# Nanobody substitutions against an archaeal MoaD family protein

The target is an archaeal member of the MoaD family, a group of small sulfur carriers with a ubiquitin-like fold. The site lay on a largely helical face and its neighbouring loops, where acidic and aromatic side chains sit close together.

Target sequence: MVRVKLFANFREIAGTRELEIDAESVEELLKKLEESYPEFSRLYEYAIVMVNGRSVDDFSVRLEKNDVVALLPPVSGG

Starting nanobody: QVQLVESGGGLVQAGGSLRLSCAASGSNQRFLYAGWYRQAPGKQRELVAAIYGFSPPEYADSVKGRFTLSRDNAKNTVYLQMNSLKPEDTAVYYCNVRRRNSYWGQGTQVTVSS

Predicted structure:
């Protein structure tokens, strides 16, 4: 199981700060989350995705048991 | 650097078809927004079709049933199949992809003659 931490709009839409999901890659994880929370589709284009505290832009990255994936909003103000 | 290469535009008679392509290169970055926009002379750029995340494409009312947006993730390429073209579809078509940054193609002219 992968632990998912949800922040800001992700948390508000899902109604929880954390959940567990089976996924073998970041891409698979994001797809499964979108199946459960369709409004996530609109957030992914600018979200920060972190795996075990490191930002990830290559979503083919493999996930292992007990990995922690965080979905965060972009840093505002650019 | 991300580069977008658009192709497939041109001149076509009403009722015809064209397929636009937009290939992204220079990054292994996965884009989680892909869309096509168009701008006719004297008009503002308008959204034609878009994919948000992993959801099915969404279309402007004026093109529903005639245009099909698709994506080939292995080739990092976005397509717009345009069928039953009308003179009103004449415009410069722009590809837009986003992953924290927004990238635009140079535009490709589509001209539909009656």
């Amino acid at each position: 199981m992968v632990r998912v931490k949800l922040f800001a709009n992700f948390r508000e839409i899902a109604g929880t700060r954390e959940l567990e999901i089976d996924a073998e890659s970041v891409e698979e994880l994001l797809k499964k989350l979108e199946e459960s929370y369709p409004e996530f589709s609109r957030l992914y284009e600018y979200a920060i995705v972190m795996v075990n505290g490191r930002s990830v832009d290559d979503f083919s990255v493999r996930l292992e048991k007990n990995d922690v994936v965080a979905l965060l909003p972009p840093v505002s103000g650019g | 650097q991300v580069q977008l290469v658009e192709s497939g535009g041109g001149l076509v008679q009403a009722g015809g078809s064209l397929r636009l392509s937009c290939a992204a290169s220079g990054s292994n970055q996965r884009f989680l927004y892909a869309g096509w926009y168009r701008q006719a002379p004297g008009k503002q750029r308008e959204l034609v079709a878009a994919i948000y995340g992993f959801s099915p494409p969404e279309y402007a009312d004026s093109v529903k049933g005639r245009f099909t947006l698709s994506r080939d993730n292995a080739k990092n390429t976005v397509y717009l199949q345009m069928n039953s073209l009308k003179p009103e579809d004449t415009a410069v078509y722009y590809c837009n992809v986003r992953r924290r940054n927004s990238y635009w193609g140079q535009g490709t002219q589509v001209t539909v003659s009656s």

Numbering runs sequentially along each chain and follows no antibody scheme. The nanobody's CDR2 lay against the target's helical stretch from E27 to Y44, while CDR1 and CDR3 met around the target's E45 and F59.

All structures and binding outcomes here were predicted by computer, and none was measured in an experiment. A script chose the substitutions, always in the nanobody. Each mutant was built on and compared with the current lead, initially the starting design.

## CDR1 and CDR2 around the target's Y44

With L32F and F54M together, the modelled interface deteriorated sharply. In the lead, both residues touched the target's Y44. L32 also met the target's F59, while F54 lay against E27, L30, K31 and E34 on the target helix. The mutant had no reliable placement, and the effects of the two substitutions could not be separated.

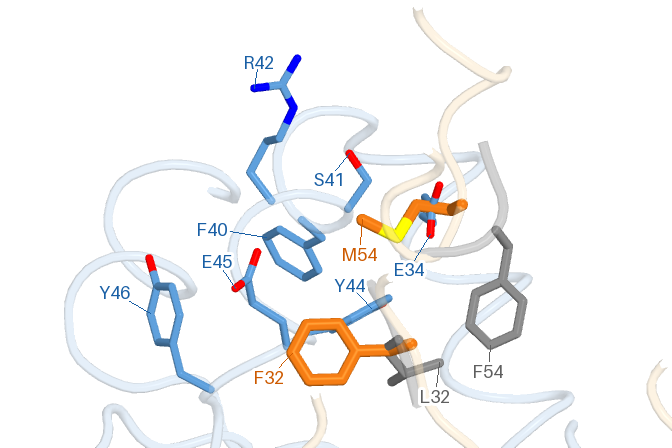
L32F and F54M overlaid on the lead's pose near the target's E34, Y44 and E45, with old side chains gray, new ones orange and target residues blue. In every panel, a dashed line is a polar contact in that particular model; the text counts only contacts that most of the models share.

The pair G53R and F54Y underperformed badly in silico. G53 had formed a backbone hydrogen bond with the target's S41, and the mutant could not be docked with confidence. Glycine allows close approaches that arginine may obstruct, and tyrosine adds a hydroxyl that needs room and a partner. Either could have been responsible.

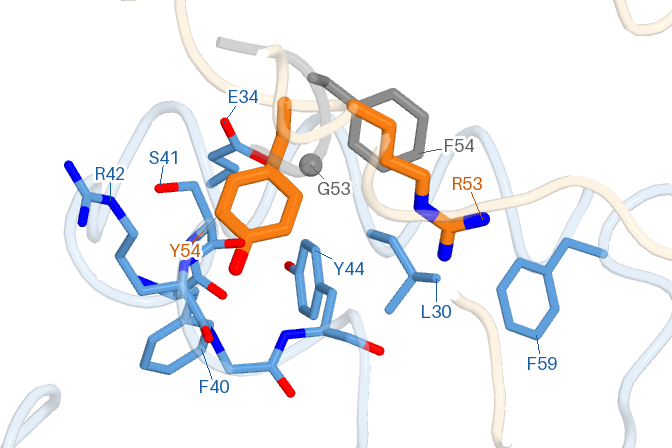
G53R and F54Y overlaid on the lead's pose, with the target's L30, E34, S41 and Y44.

## The loops beside the target's D57, D58 and E45

N28Q left the modelled interface essentially unchanged. N28 had hydrogen-bonded to the target's D58, whereas the longer glutamine found no lasting partner. That bond apparently contributed little, and the lead kept N28.

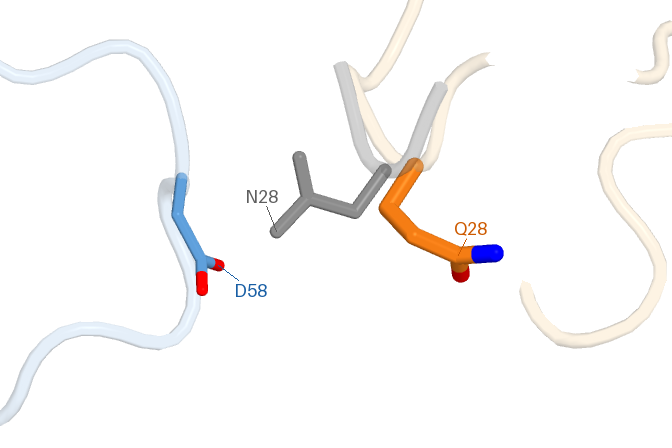
N28Q beside the target's D58.

R98Y made the modelled interface deteriorate severely. R98 had rested against the target's E45 and formed a salt bridge with it, and with tyrosine no dependable pose emerged. A rigid ring may fit poorly where a flexible polar side chain had met the carboxylate, though the lost charge could also have mattered.

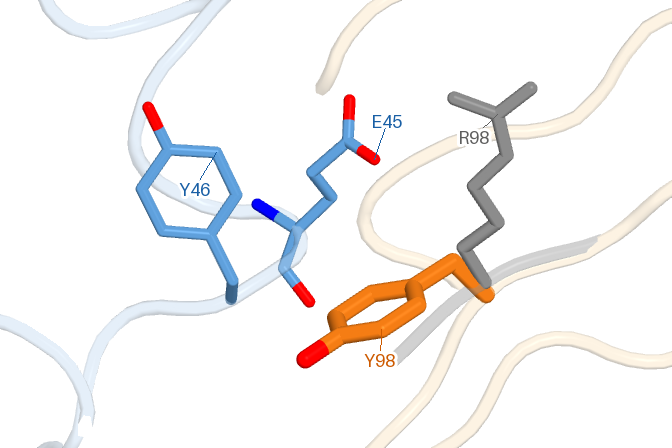
R98Y overlaid on the lead's pose, next to the target's E45 and Y46.

The R99L mutant also underperformed by a wide margin in silico. R99 had made a salt bridge to the target's D57, a hydrogen bond to its A47 backbone and a contact with its F59. Leucine can make neither polar interaction, which may explain why, in this background, the nanobody had no convincing placement.

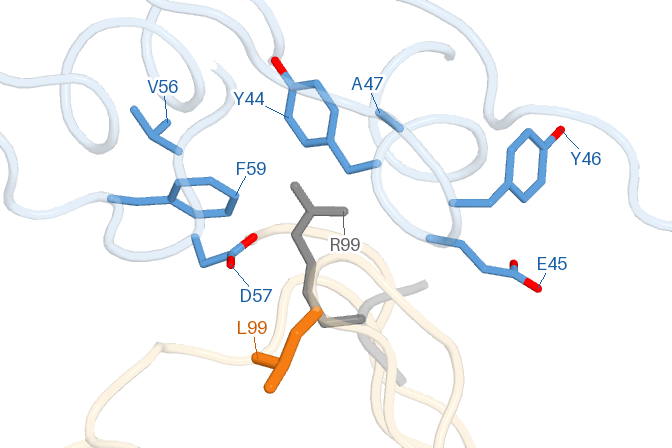
R99L among the target's A47, D57 and F59.

## CDR1 across the target's F59

Combining L32V with Y33H caused the modelled interface to deteriorate. V32 kept leucine's contacts with the target's Y44 and F59 and added E45. H33, however, only grazed the target's E45, against which Y33 had packed. Both new side chains were smaller, so looser packing was plausible, but neither could be blamed individually.

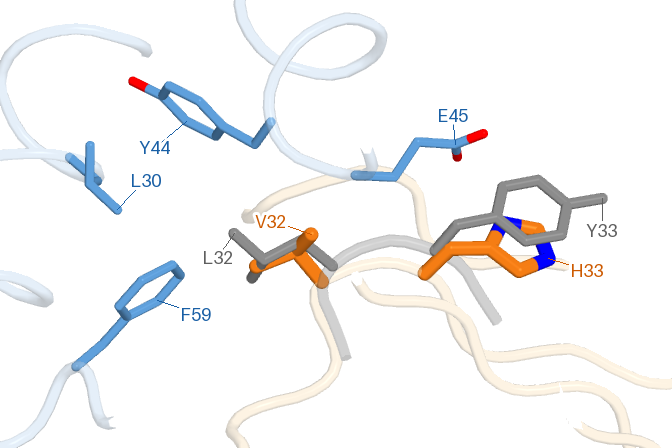
L32V and Y33H with the target's Y44, E45 and F59.

L32F alone performed about level with the lead in silico and was not kept. The ring retained the target's Y44 and F59 and also reached its L30 and E45, to no evident benefit. Since phenylalanine was tolerated here, the first mutant's collapse probably came from F54M or from the combination.

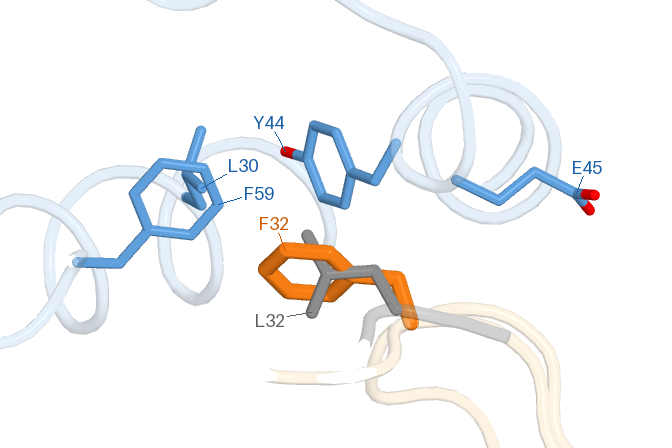
L32F among the target's L30, Y44, E45 and F59.

R30I made little difference to the modelled interface. R30 had formed a salt bridge with the target's E27 and leaned on its F59. Isoleucine touched both residues without any charge, suggesting that packing could stand in for the salt bridge. The lead retained R30.

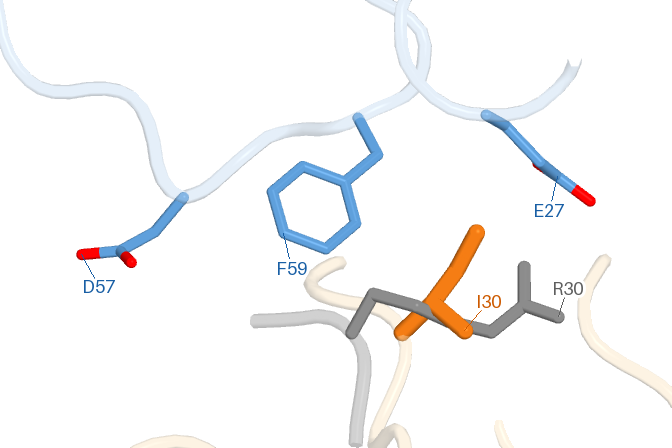
R30I near the target's E27, D57 and F59.

## The helical face and its CDR1 and CDR2 partners

After F54I, the modelled interface deteriorated drastically. F54 had spanned the target's E27, L30, K31, E34 and Y44, with its backbone hydrogen-bonded to E34. Isoleucine gave no trustworthy pose. It is hydrophobic too, so the site probably needed the broad, flat shape of the ring, which a short branched side chain cannot supply.

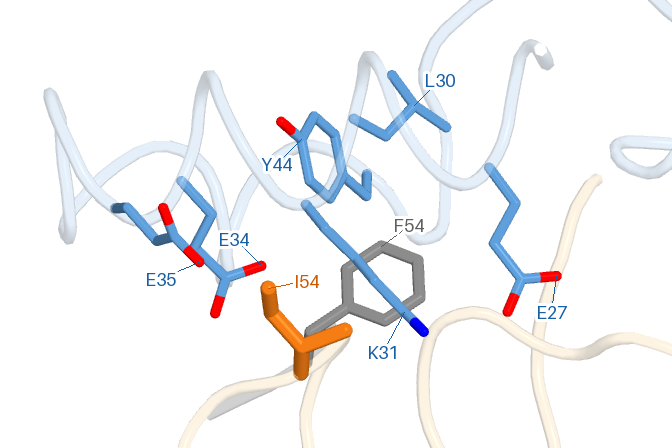
F54I overlaid on the lead's pose, with the target's E27, L30, K31, E34 and Y44.

R30E underperformed heavily in silico. It put a negative charge where arginine had paired with the target's E27, close to the target's D57 as well, and the predicted placement became unreliable. Because neutral isoleucine had been tolerated, repulsion was a likelier cause than simple loss of the salt bridge.

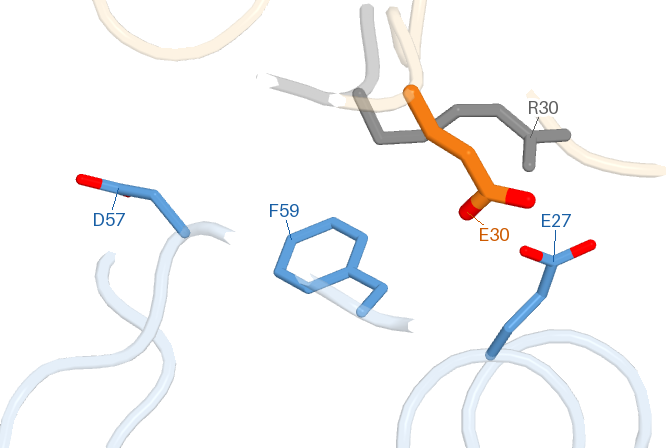
R30E overlaid on the lead's pose, near the target's E27, D57 and F59.

L32G paired with G53T, and the modelled interface deteriorated greatly. The first substitution removed the side chain touching the target's Y44 and F59. The second put a branched residue where the backbone had bonded to the target's S41. No secure pose remained, and lost packing, crowding or both could have been the cause.

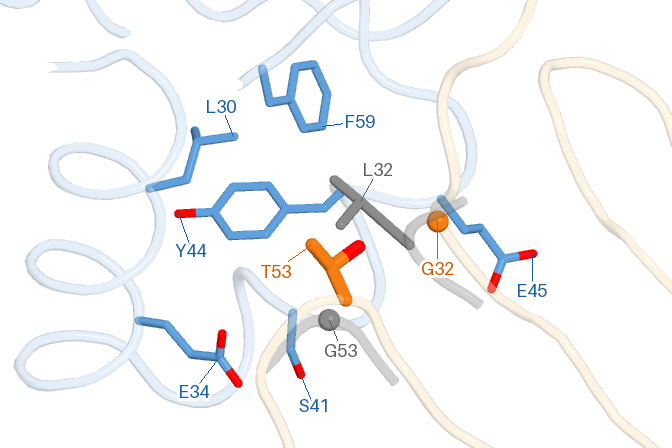
L32G and G53T with the target's S41, Y44 and F59.

With L32M the modelled interface improved, and this mutant became the current lead. Methionine held on to the target's Y44 and F59 and added E45. Valine and phenylalanine had reached E45 too, so that contact alone did not explain the gain. A slender, flexible side chain may simply have fitted better between the two aromatic rings.

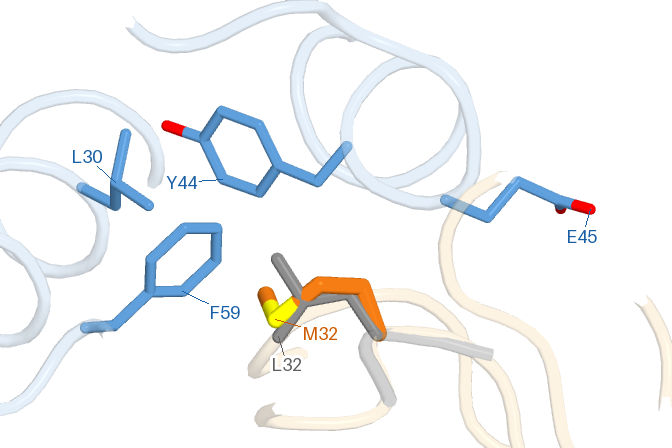
L32M among the target's L30, Y44, E45 and F59.

The mutant carrying M32L and Y52R underperformed the new lead by a long way in silico. Restoring leucine lost the contact with the target's E45. Y52 had packed against the target's S41 and R42, and R52 kept S41 and gained a salt bridge to E45, but brought its positive charge close to R42. The nanobody's Q29 also picked up the target's D57. The reversion undid a known gain, and repulsion from R42 may have added to the loss.

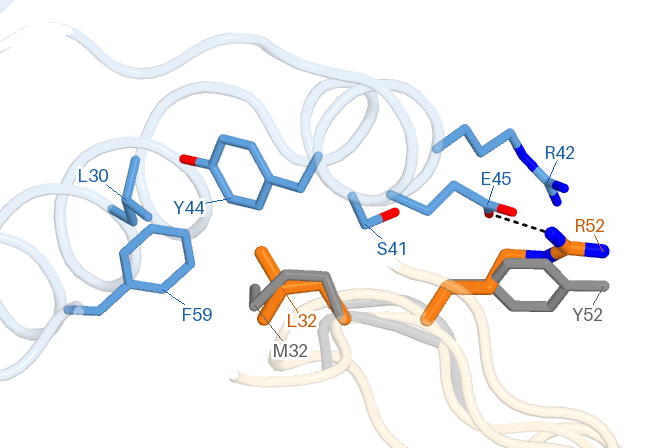
M32L and Y52R with the target's S41, R42, Y44, E45 and F59.

## The target's E45 and E34 against the three loops

Y33K together with R99L outperformed the current lead in silico, and both were carried forward alongside M32. K33 packed against the target's E45, as tyrosine had. L99 gave up arginine's polar bonds but lay against the target's D57 and F59. Nearby, the nanobody's R98 gained contact with the target's Y46, and its R100 packed against the target's A47 and hydrogen-bonded to that residue's backbone.

R99L alone had been very damaging in the starting design, so its effect depended on context. R100 may have taken over the A47 bond, and K33 may have replaced the positive charge lost near this acidic surface, although it showed no salt bridge. M32 was also present this time, so the rescue could not be credited to K33 alone.

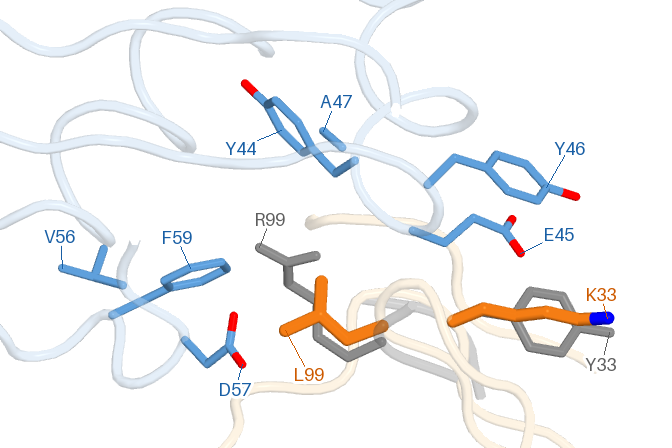
Y33K and R99L with the target's E45, Y46, A47, D57 and F59.

S55A with R98N left the modelled interface about where it was, and neither was adopted. A55 lost serine's side-chain hydrogen bond to the target's E34 but kept the backbone one. N98 still packed against the target's E45, traded the salt bridge for a hydrogen bond and lost the target's Y46. In this background the salt bridge seemed dispensable, hinting that tyrosine's earlier trouble had involved shape as well as charge.

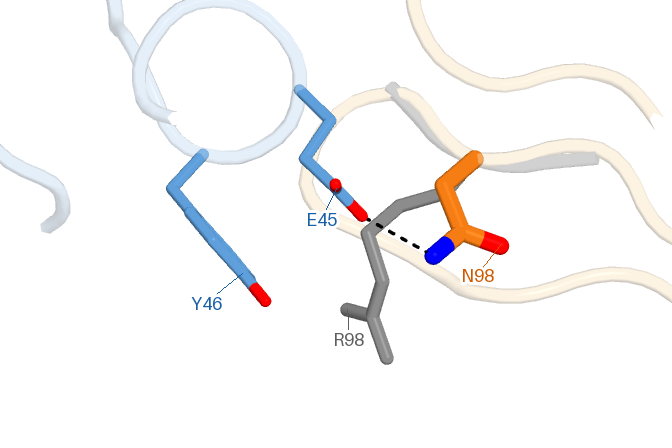
R98N beside the target's E45 and Y46.

F54K caused the modelled interface to deteriorate steeply. With the ring gone from the target's L30, Y44 and the surrounding helix, the nanobody had no credible pose. Lysine might have paired with the target's E27 or E34, but a narrow charged side chain apparently could not replace the aromatic packing.

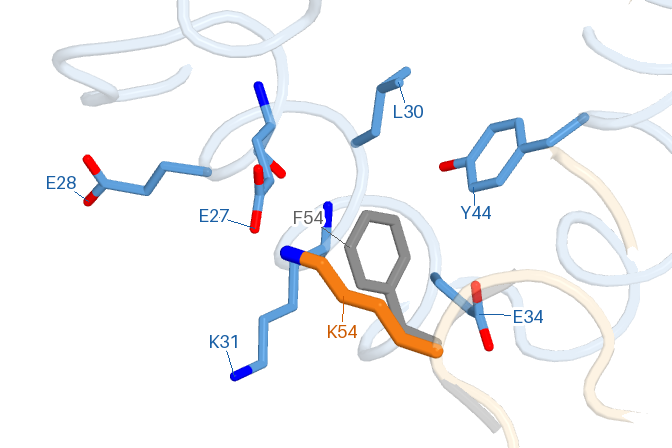
F54K overlaid on the lead's pose, with the target's E27, L30, K31, E34 and Y44.

## The whole interface

The best design carried L32M, Y33K and R99L. It far outperformed the starting nanobody in silico, and its interface was predicted with confidence.

Final nanobody: QVQLVESGGGLVQAGGSLRLSCAASGSNQRFMKAGWYRQAPGKQRELVAAIYGFSPPEYADSVKGRFTLSRDNAKNTVYLQMNSLKPEDTAVYYCNVRLRNSYWGQGTQVTVSS

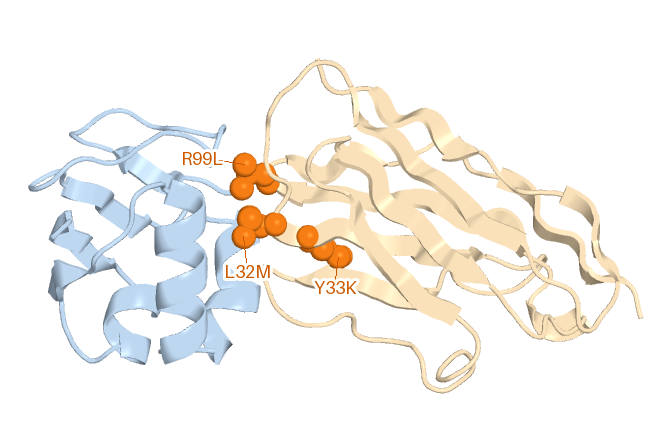
The final complex, with the target pale blue, the nanobody pale orange and the side chains that differ from the start shown as orange spheres.

The predictions favored phenylalanine at nanobody position 54, against the target's L30, Y44 and neighbouring helix. Every mutant that replaced it fared far worse, including the single changes to isoleucine and lysine. They also favored leaving G53 and Y52 in place beside the target's S41 and R42, although those positions were only changed in pairs. At position 32, a hydrophobic side chain suited the target's Y44 and F59, with methionine the best of those tried.

On the acidic side, the models favored K33 and L99 together with M32, while R100 bonded to the target's D57 and to its E45 and A47 backbone. Position 98 suited a polar side chain able to bond with the target's E45, and position 30 accepted arginine or isoleucine. The side-chain hydrogen bonds from N28 and S55 looked optional. The predictions argued against a negative charge at 30, tyrosine at 98, leucine at 99 without its accompanying substitutions and, less certainly, a positive charge at 52 next to the target's R42.